Nanobody substitutions against a bacterial DUF503 family protein

The target is a bacterial protein of the DUF503 family, and the sequence used here may be a single domain of it. The binding site lies mostly on its strands, with further residues from helix and loop segments.

Target sequence: MVFSLGRIALYLREKPPSLKEKRRVVKSLKDRIRARFNVSISEVDNQDLRHRATLGIALVCSDRKQAQTISDRIVEFIREAKKVEIIEHDFIIENY

Starting nanobody (VHH) sequence: EVQLVESGGGLVQAGGSLRLSCVASGIISSKSIQAWYRQPPGNERDWVATIQGSRATYADSVKGRFTVSRDNAKNTLYLQMNSLEPEDTATYYCWDSKNRIWGQGTLVTVSS

Predicted complex (target, then binder):
Amino acid sequence: MVFSLGRIALYLREKPPSLKEKRRVVKSLKDRIRARFNVSISEVDNQDLRHRATLGIALVCSDRKQAQTISDRIVEFIREAKKVEIIEHDFIIENY
Amino acid sequence: EVQLVESGGGLVQAGGSLRLSCVASGIISSKSIQAWYRQPPGNERDWVATIQGSRATYADSVKGRFTVSRDNAKNTLYLQMNSLEPEDTATYYCWDSKNRIWGQGTLVTVSS
Repeated sequence: MVFSLGRIALYLREKPPSLKEKRRVVKSLKDRIRARFNVSISEVDNQDLRHRATLGIALVCSDRKQAQTISDRIVEFIREAKKVEIIEHDFIIENY
Repeated sequence: EVQLVESGGGLVQAGGSLRLSCVASGIISSKSIQAWYRQPPGNERDWVATIQGSRATYADSVKGRFTVSRDNAKNTLYLQMNSLEPEDTATYYCWDSKNRIWGQGTLVTVSS
């Protein structure tokens, strides 16, 4: 069994005017990711910042190459979103 | 084990330029993402620029004025800051994603 655990730090372009609006943007992004990828995803840090969000992502596969490929596709999917920029990301891919 | 040390901060007049350096004392993975942040006096730490390989990205407030780069042979991350404004006054920090560590910071003061 192979797992991937990822942390993706985001910058929200055009700083939302409120935390409510920030949360709407983050929820939309999470929903689009879940619709395309079979992952668990949550905001795990910076919940109180209007211009920042950190996402935690978890997935399981039978193959390390597949886990890496899916993780890379998630990053590229986020890079295509116009309202956010990736500050940094880090994924751990391990056998269990 | 790995430490990051920023240098190159100081006092500069508005419109001036400054180059910050961040030297790593240990191994930085070629896959690591490195970034510059800044903390203005009395405010939160805010993202400035990120580099991963040849990909560089910038916060809107610094785009076109700042350039992030890396010299792998010297294990050093750079921030070239041009057309400095008083609003750029802050303590500047470097960050390494794989090691999850910050530098201690270097103060930049931009006078009008």

All structures and binding effects described here come from computation, not experiment. Residues are numbered sequentially along each chain, rather than by an antibody numbering scheme.

In the starting model, binder I33 in CDR1 rests on target E88 and H89. In CDR2, T50 touches target I87, Q52 and R55 meet target R79, T57 lies against target E85, Y58 reaches target R13, and A59 sits on target Y11. Framework W47 covers target Y11 and I87. Salt bridges join framework D60 to target R13 and CDR3 residue K98 to target D90.

Each step alters the parent sequence, meaning the best design so far, and is compared with it. All substitutions are in the binder.

Step 1. What does S97A in CDR3 do to the starting design?

Result: The predicted effect is strongly negative. Binder S97 only grazes target E88, H89 and D90, yet with alanine the nanobody cannot be placed reliably on the target. Such light contacts do not explain so large a loss. The starting design remains the parent sequence.

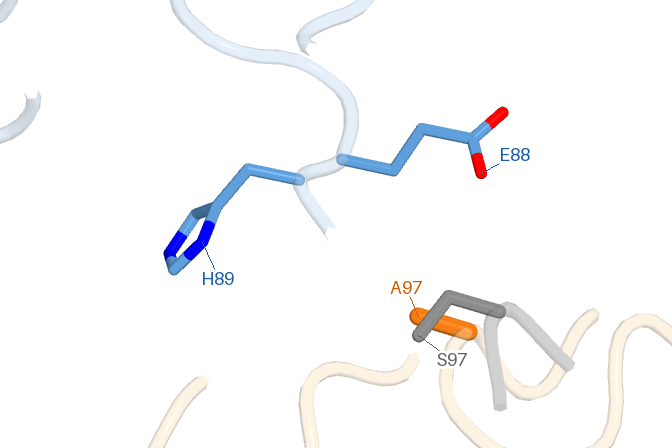
S97A beside target E88 and H89, with the old side chain in gray, the new one in orange and target residues in blue. Dashes in these pictures mark polar contacts in a single prediction; some don't hold up in repeat predictions, and the text doesn't count them.

Step 2. How does the CDR2 pair R55D/T57H fare?

Result: Predicted binding is much weaker, and the pair is dropped. In the parent sequence, binder R55 lies against target R79 despite their shared positive charge, and binder T57 touches target E85. Aspartate might seem a better partner for an arginine, but the variant yields no dependable bound structure. Neither substitution can be blamed alone.

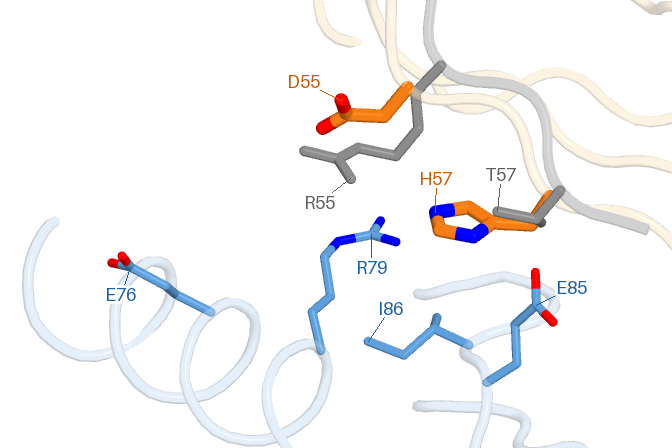
R55D/T57H with target E76, R79, E85 and I86.

Step 3. What follows from A59M in CDR2?

Result: The modelled interaction gets stronger, and A59M enters the parent sequence. Both alanine and methionine contact target Y11, but the longer, flexible methionine probably covers the aromatic ring more fully. Next door, binder D60 also gains a hydrogen bond to the backbone of target E14.

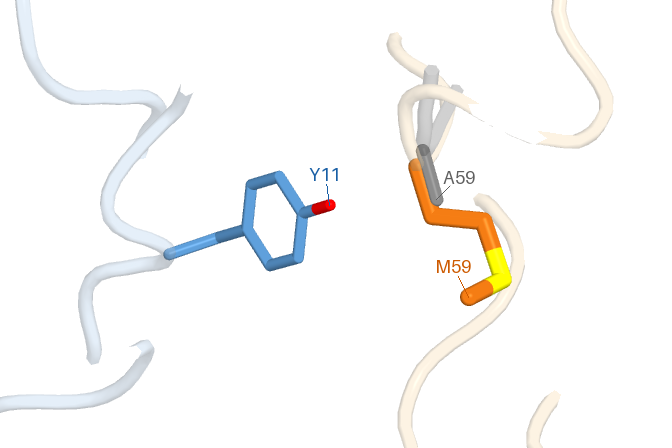
A59M next to target Y11.

Step 4. What is the effect of Q52E, which turns a CDR2 amide into a carboxylate?

Result: The substitution is computed to be favorable and is carried forward. Binder Q52 forms a hydrogen bond with R79 on a target helix. Glutamate makes this a salt bridge, and also rests against target H89 and hydrogen bonds to it. Because the two side chains are nearly the same shape, the added negative charge is the likely source of the gain.

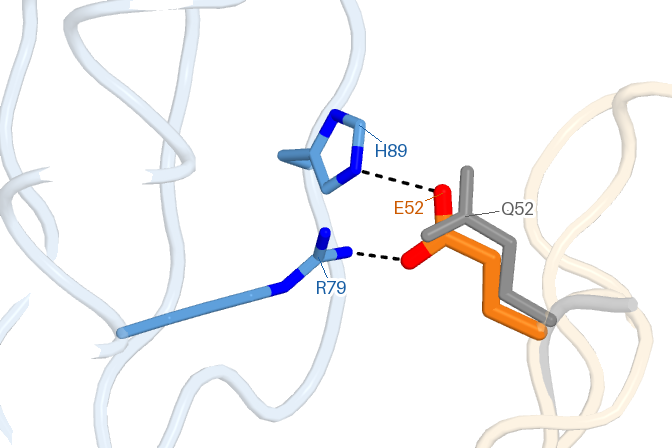
Q52E with target R79 and H89.

Step 5. How does E52S, at the same position, compare?

Result: Serine is predicted to destabilize the complex, so E52 stays. The short side chain hardly reaches target R79, and both the salt bridge and the contacts with target H89 disappear. This suggests that the position needs length as well as a suitable polar group.

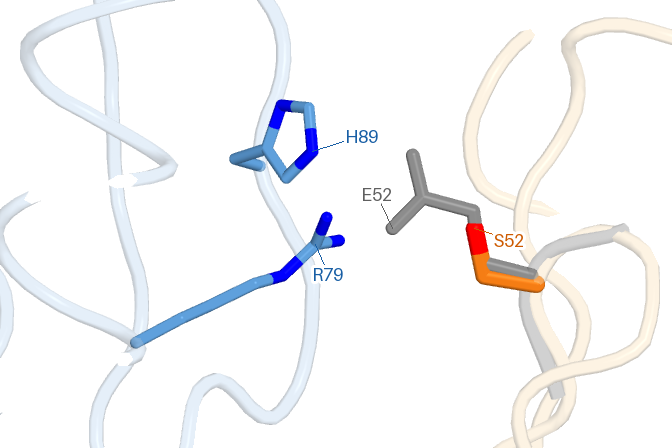
E52S with target R79 and H89.

Step 6. What happens with R55Y/T57I in CDR2?

Result: Predicted binding is weaker, and the parent sequence is unchanged. Binder Y55 gives up the arginine's contact with target R79 for a hydrogen bond to target E85. Binder I57 still touches E85 and extends to target I87, while binder E52 stops packing against target H89. The new contacts apparently fail to repay those lost, though the two substitutions cannot be judged separately.

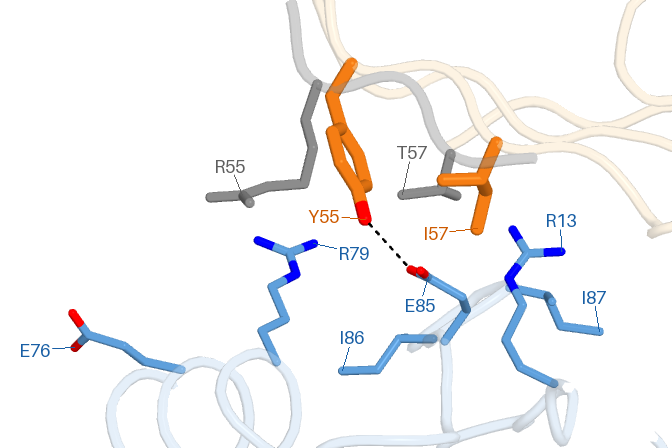
R55Y/T57I among target R13, E76, R79, E85, I86 and I87.

Step 7. What comes of I33Q/M59A, which puts a polar residue in CDR1 and returns alanine to CDR2?

Result: The predicted effect is negative, and neither substitution is kept. Binder Q33 lies on target E88 and H89 as isoleucine does, and adds hydrogen bonds to the backbone and side chain of H89. Binder A59 still touches target Y11, but binder E52 loses its packing against H89. Undoing the favorable A59M could account for the decline, so the effect of glutamine itself is uncertain.

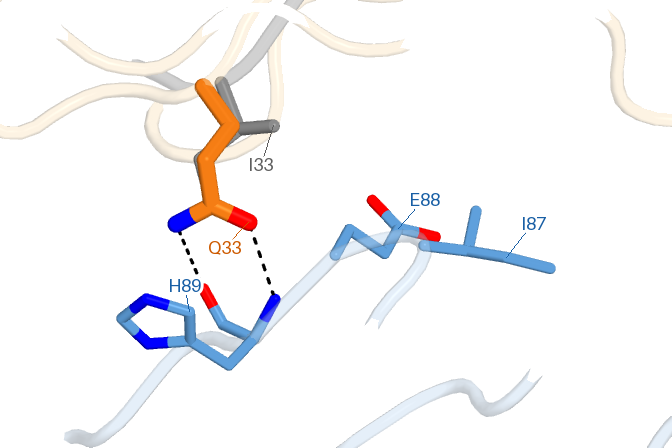
I33Q against target I87, E88 and H89.

Step 8. Y58S removes an aromatic ring from CDR2; how does the complex respond?

Result: Predicted binding is about the same, and the parent sequence keeps Y58. The tyrosine uses its backbone to hydrogen bond with target R13, whereas serine has no lasting contact with the target. Binder T57 gains a hydrogen bond to target E85, which may compensate. The ring itself seems to contribute little.

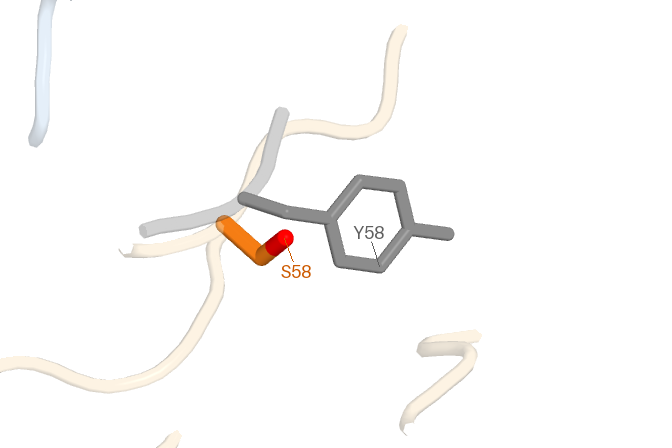
Y58S, with no target residue near enough to be drawn.

Step 9. What does R55G in CDR2 do on its own?

Result: Glycine is computed to be unfavorable, so R55 is retained. The substitution removes a positive charge from beside target R79, but it also removes the packing against that residue and leaves no stable contact in its place. The arginine's contribution probably outweighs the repulsion, and glycine may also loosen the loop.

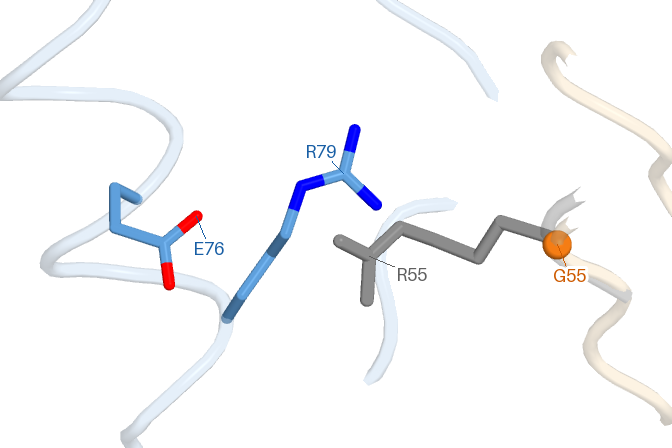
R55G with target E76 and R79.

Step 10. How does I33F/T57G, enlarging a CDR1 side chain and removing one in CDR2, turn out?

Result: The pair is predicted to stabilize the complex, and both substitutions join the parent sequence. Binder F33 keeps the contacts with target E88 and H89 and spreads onto target I87. Binder G57 only brushes target E85, and binder E52 loses its hydrogen bond and packing with H89 while holding its salt bridge to target R79. A broad ring lying along the target strand is a plausible reason for the gain, but no variant separates it from T57G.

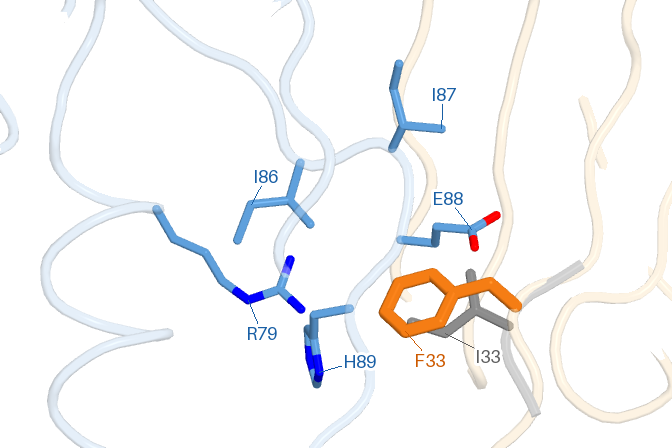
I33F with target R79, I86, I87, E88 and H89.

Step 11. What is the outcome of F33D/M59A, in CDR1 and CDR2?

Result: The modelled interaction gets much weaker, and the variant is set aside. Binder D33 hydrogen bonds to the backbone and side chain of target H89 and still rests on target E88, but the ring's packing against I87 and H89 is gone. Binder W95 comes into contact with E88, and binder A59 stays on target Y11. A carboxylate beside E88 is probably costly, although the loss of methionine may share the blame.

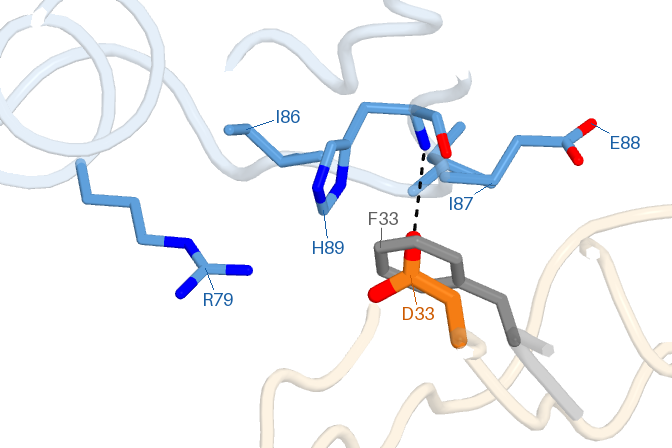
F33D with target R79, I86, I87, E88 and H89.

Step 12. What does S97A in CDR3 do in the current parent sequence?

Result: The predicted effect is roughly neutral, and S97 remains. Alanine settles against target E88, which serine only skims, while binder K98 loses its salt bridge to target D90. These changes may cancel. The contrast with step 1 shows that the computed effect of a substitution can depend heavily on the sequence around it.

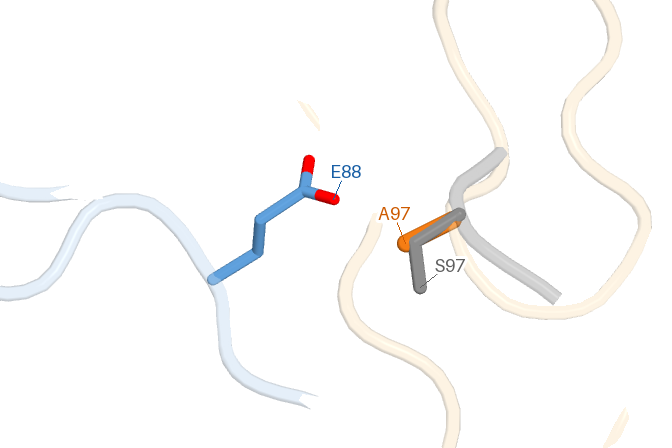
S97A beside target E88.

Step 13. How does the CDR2 pair T50I/E52Y affect the complex?

Result: It is computed to be highly unfavorable and is not adopted. In the parent sequence, binder T50 touches target I87 and hydrogen bonds to its backbone, and binder E52 pairs with target R79. Isoleucine lacks the hydroxyl, and tyrosine is bulky and uncharged, so either could disrupt this patch. The variant has no trustworthy bound arrangement from which to tell.

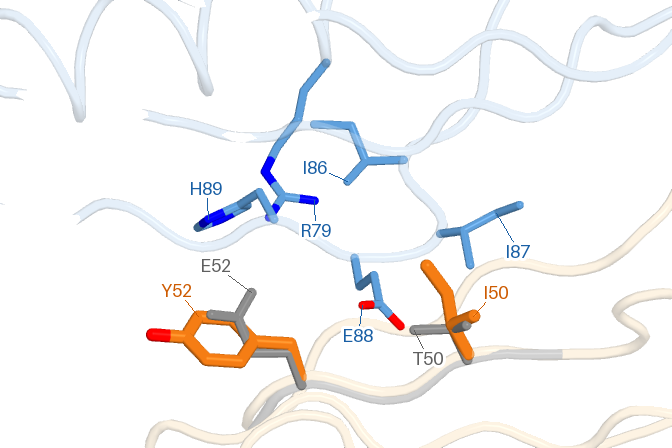
T50I/E52Y laid onto the pose of the parent sequence, with target R79, I86, I87, E88 and H89.

Step 14. What about F33Y/Y58R, in CDR1 and CDR2?

Result: Predicted binding is weaker, leaving the parent sequence in place. Binder Y33 keeps the ring's contacts, extends to target I86 and hydrogen bonds to target R79 and H89. Binder R58 preserves the backbone hydrogen bond to target R13, but binder T50 no longer packs against target I87. Burying a hydroxyl or bringing a positive charge toward R13 might carry a cost, but the contacts do not settle the cause.

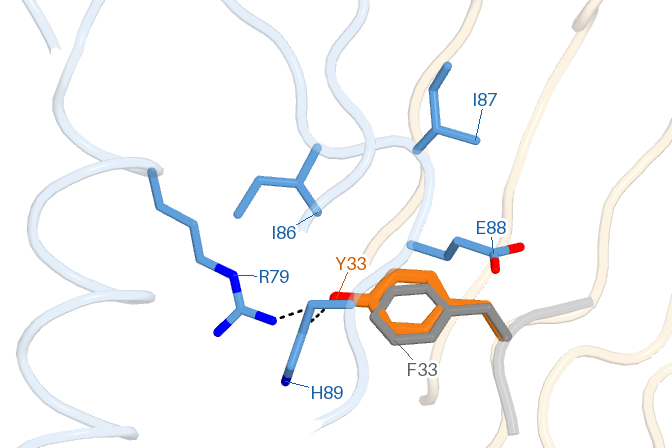
F33Y with target R79, I86, I87, E88 and H89.

Step 15. What happens when N99R adds a positive charge to CDR3?

Result: The modelled interaction is essentially unchanged, and N99 is kept. Neither asparagine nor arginine makes sustained contact with the target, which probably explains the indifference. Binder S97 comes to rest on target E88 without evident benefit.

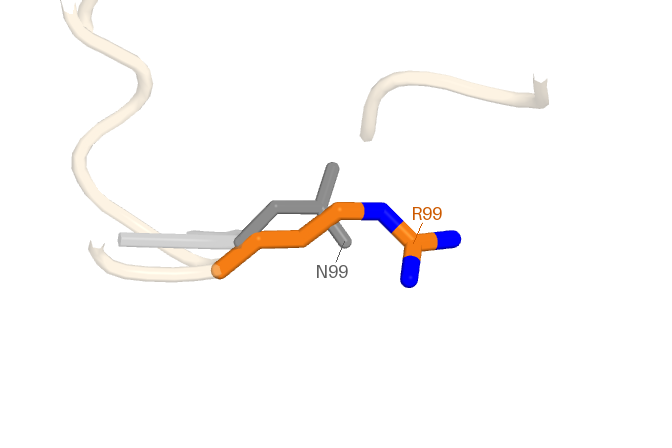
N99R, with no target residue close enough to show.

Step 16. What happens when K31S takes a positive charge out of CDR1?

Result: The substitution is computed to be about neutral, so the parent sequence retains K31. Neither side chain engages the target consistently, which fits a position that plays little part in the interface.

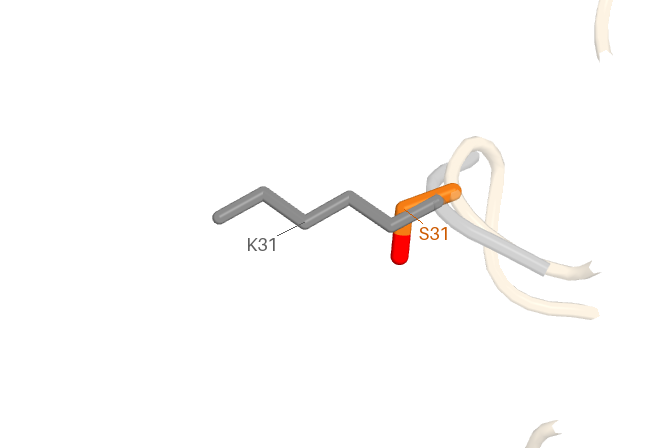
K31S, with no target residue within drawing range.

The best design overall is the one from step 10. It carries I33F/Q52E/T57G/A59M, its predicted binding is much stronger than that of the starting nanobody, and its interface is modelled with confidence.

Final sequence: EVQLVESGGGLVQAGGSLRLSCVASGIISSKSFQAWYRQPPGNERDWVATIEGSRAGYMDSVKGRFTVSRDNAKNTLYLQMNSLEPEDTATYYCWDSKNRIWGQGTLVTVSS

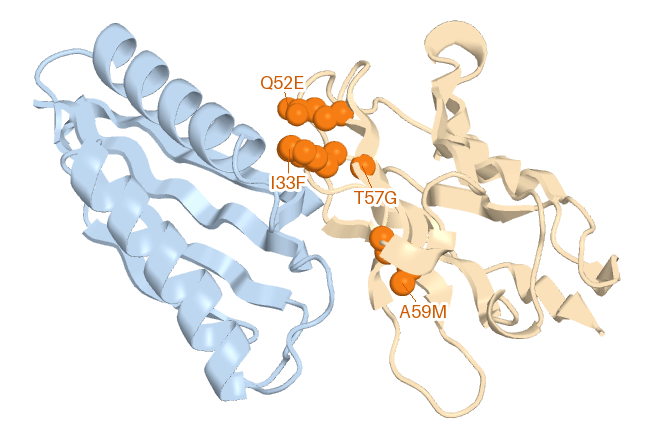
The whole final complex, with the target in pale blue, the binder in pale orange and the side chains that differ from the start as orange spheres.

Against this target, the predictions favor nonpolar cover for the strands together with well-placed charges. At binder position 33 they favor phenylalanine over target I87, E88 and H89, at least when paired with glycine at 57. At 59 they prefer methionine to alanine on target Y11, and at 52 they prefer glutamate to glutamine or serine opposite target R79. Arginine appears worth keeping at 55, where in the final model it lies against R79 and forms a salt bridge with target E76.

Unchanged binder residues complete the modelled interface. W47 covers target Y11 and I87, T50 holds the I87 backbone, and D60 engages target Y11, R13 and E14. Binder D46, W95 and K98 make polar contacts with target H51, E88 and D90, respectively. The substitutions tried singly at binder positions 31, 58 and 99 make little predicted difference, while the effect of alanine at 97 depends on its background.

The predictions argue against shortening the side chains at 52, 55 or 59, and against putting bulkier, uncharged residues at 50 and 52 together. Every variant with a polar group at 33 also falls behind despite new hydrogen bonds, although each carries a second substitution, so extra hydrogen bonds alone are a poor reason to expect stronger binding here.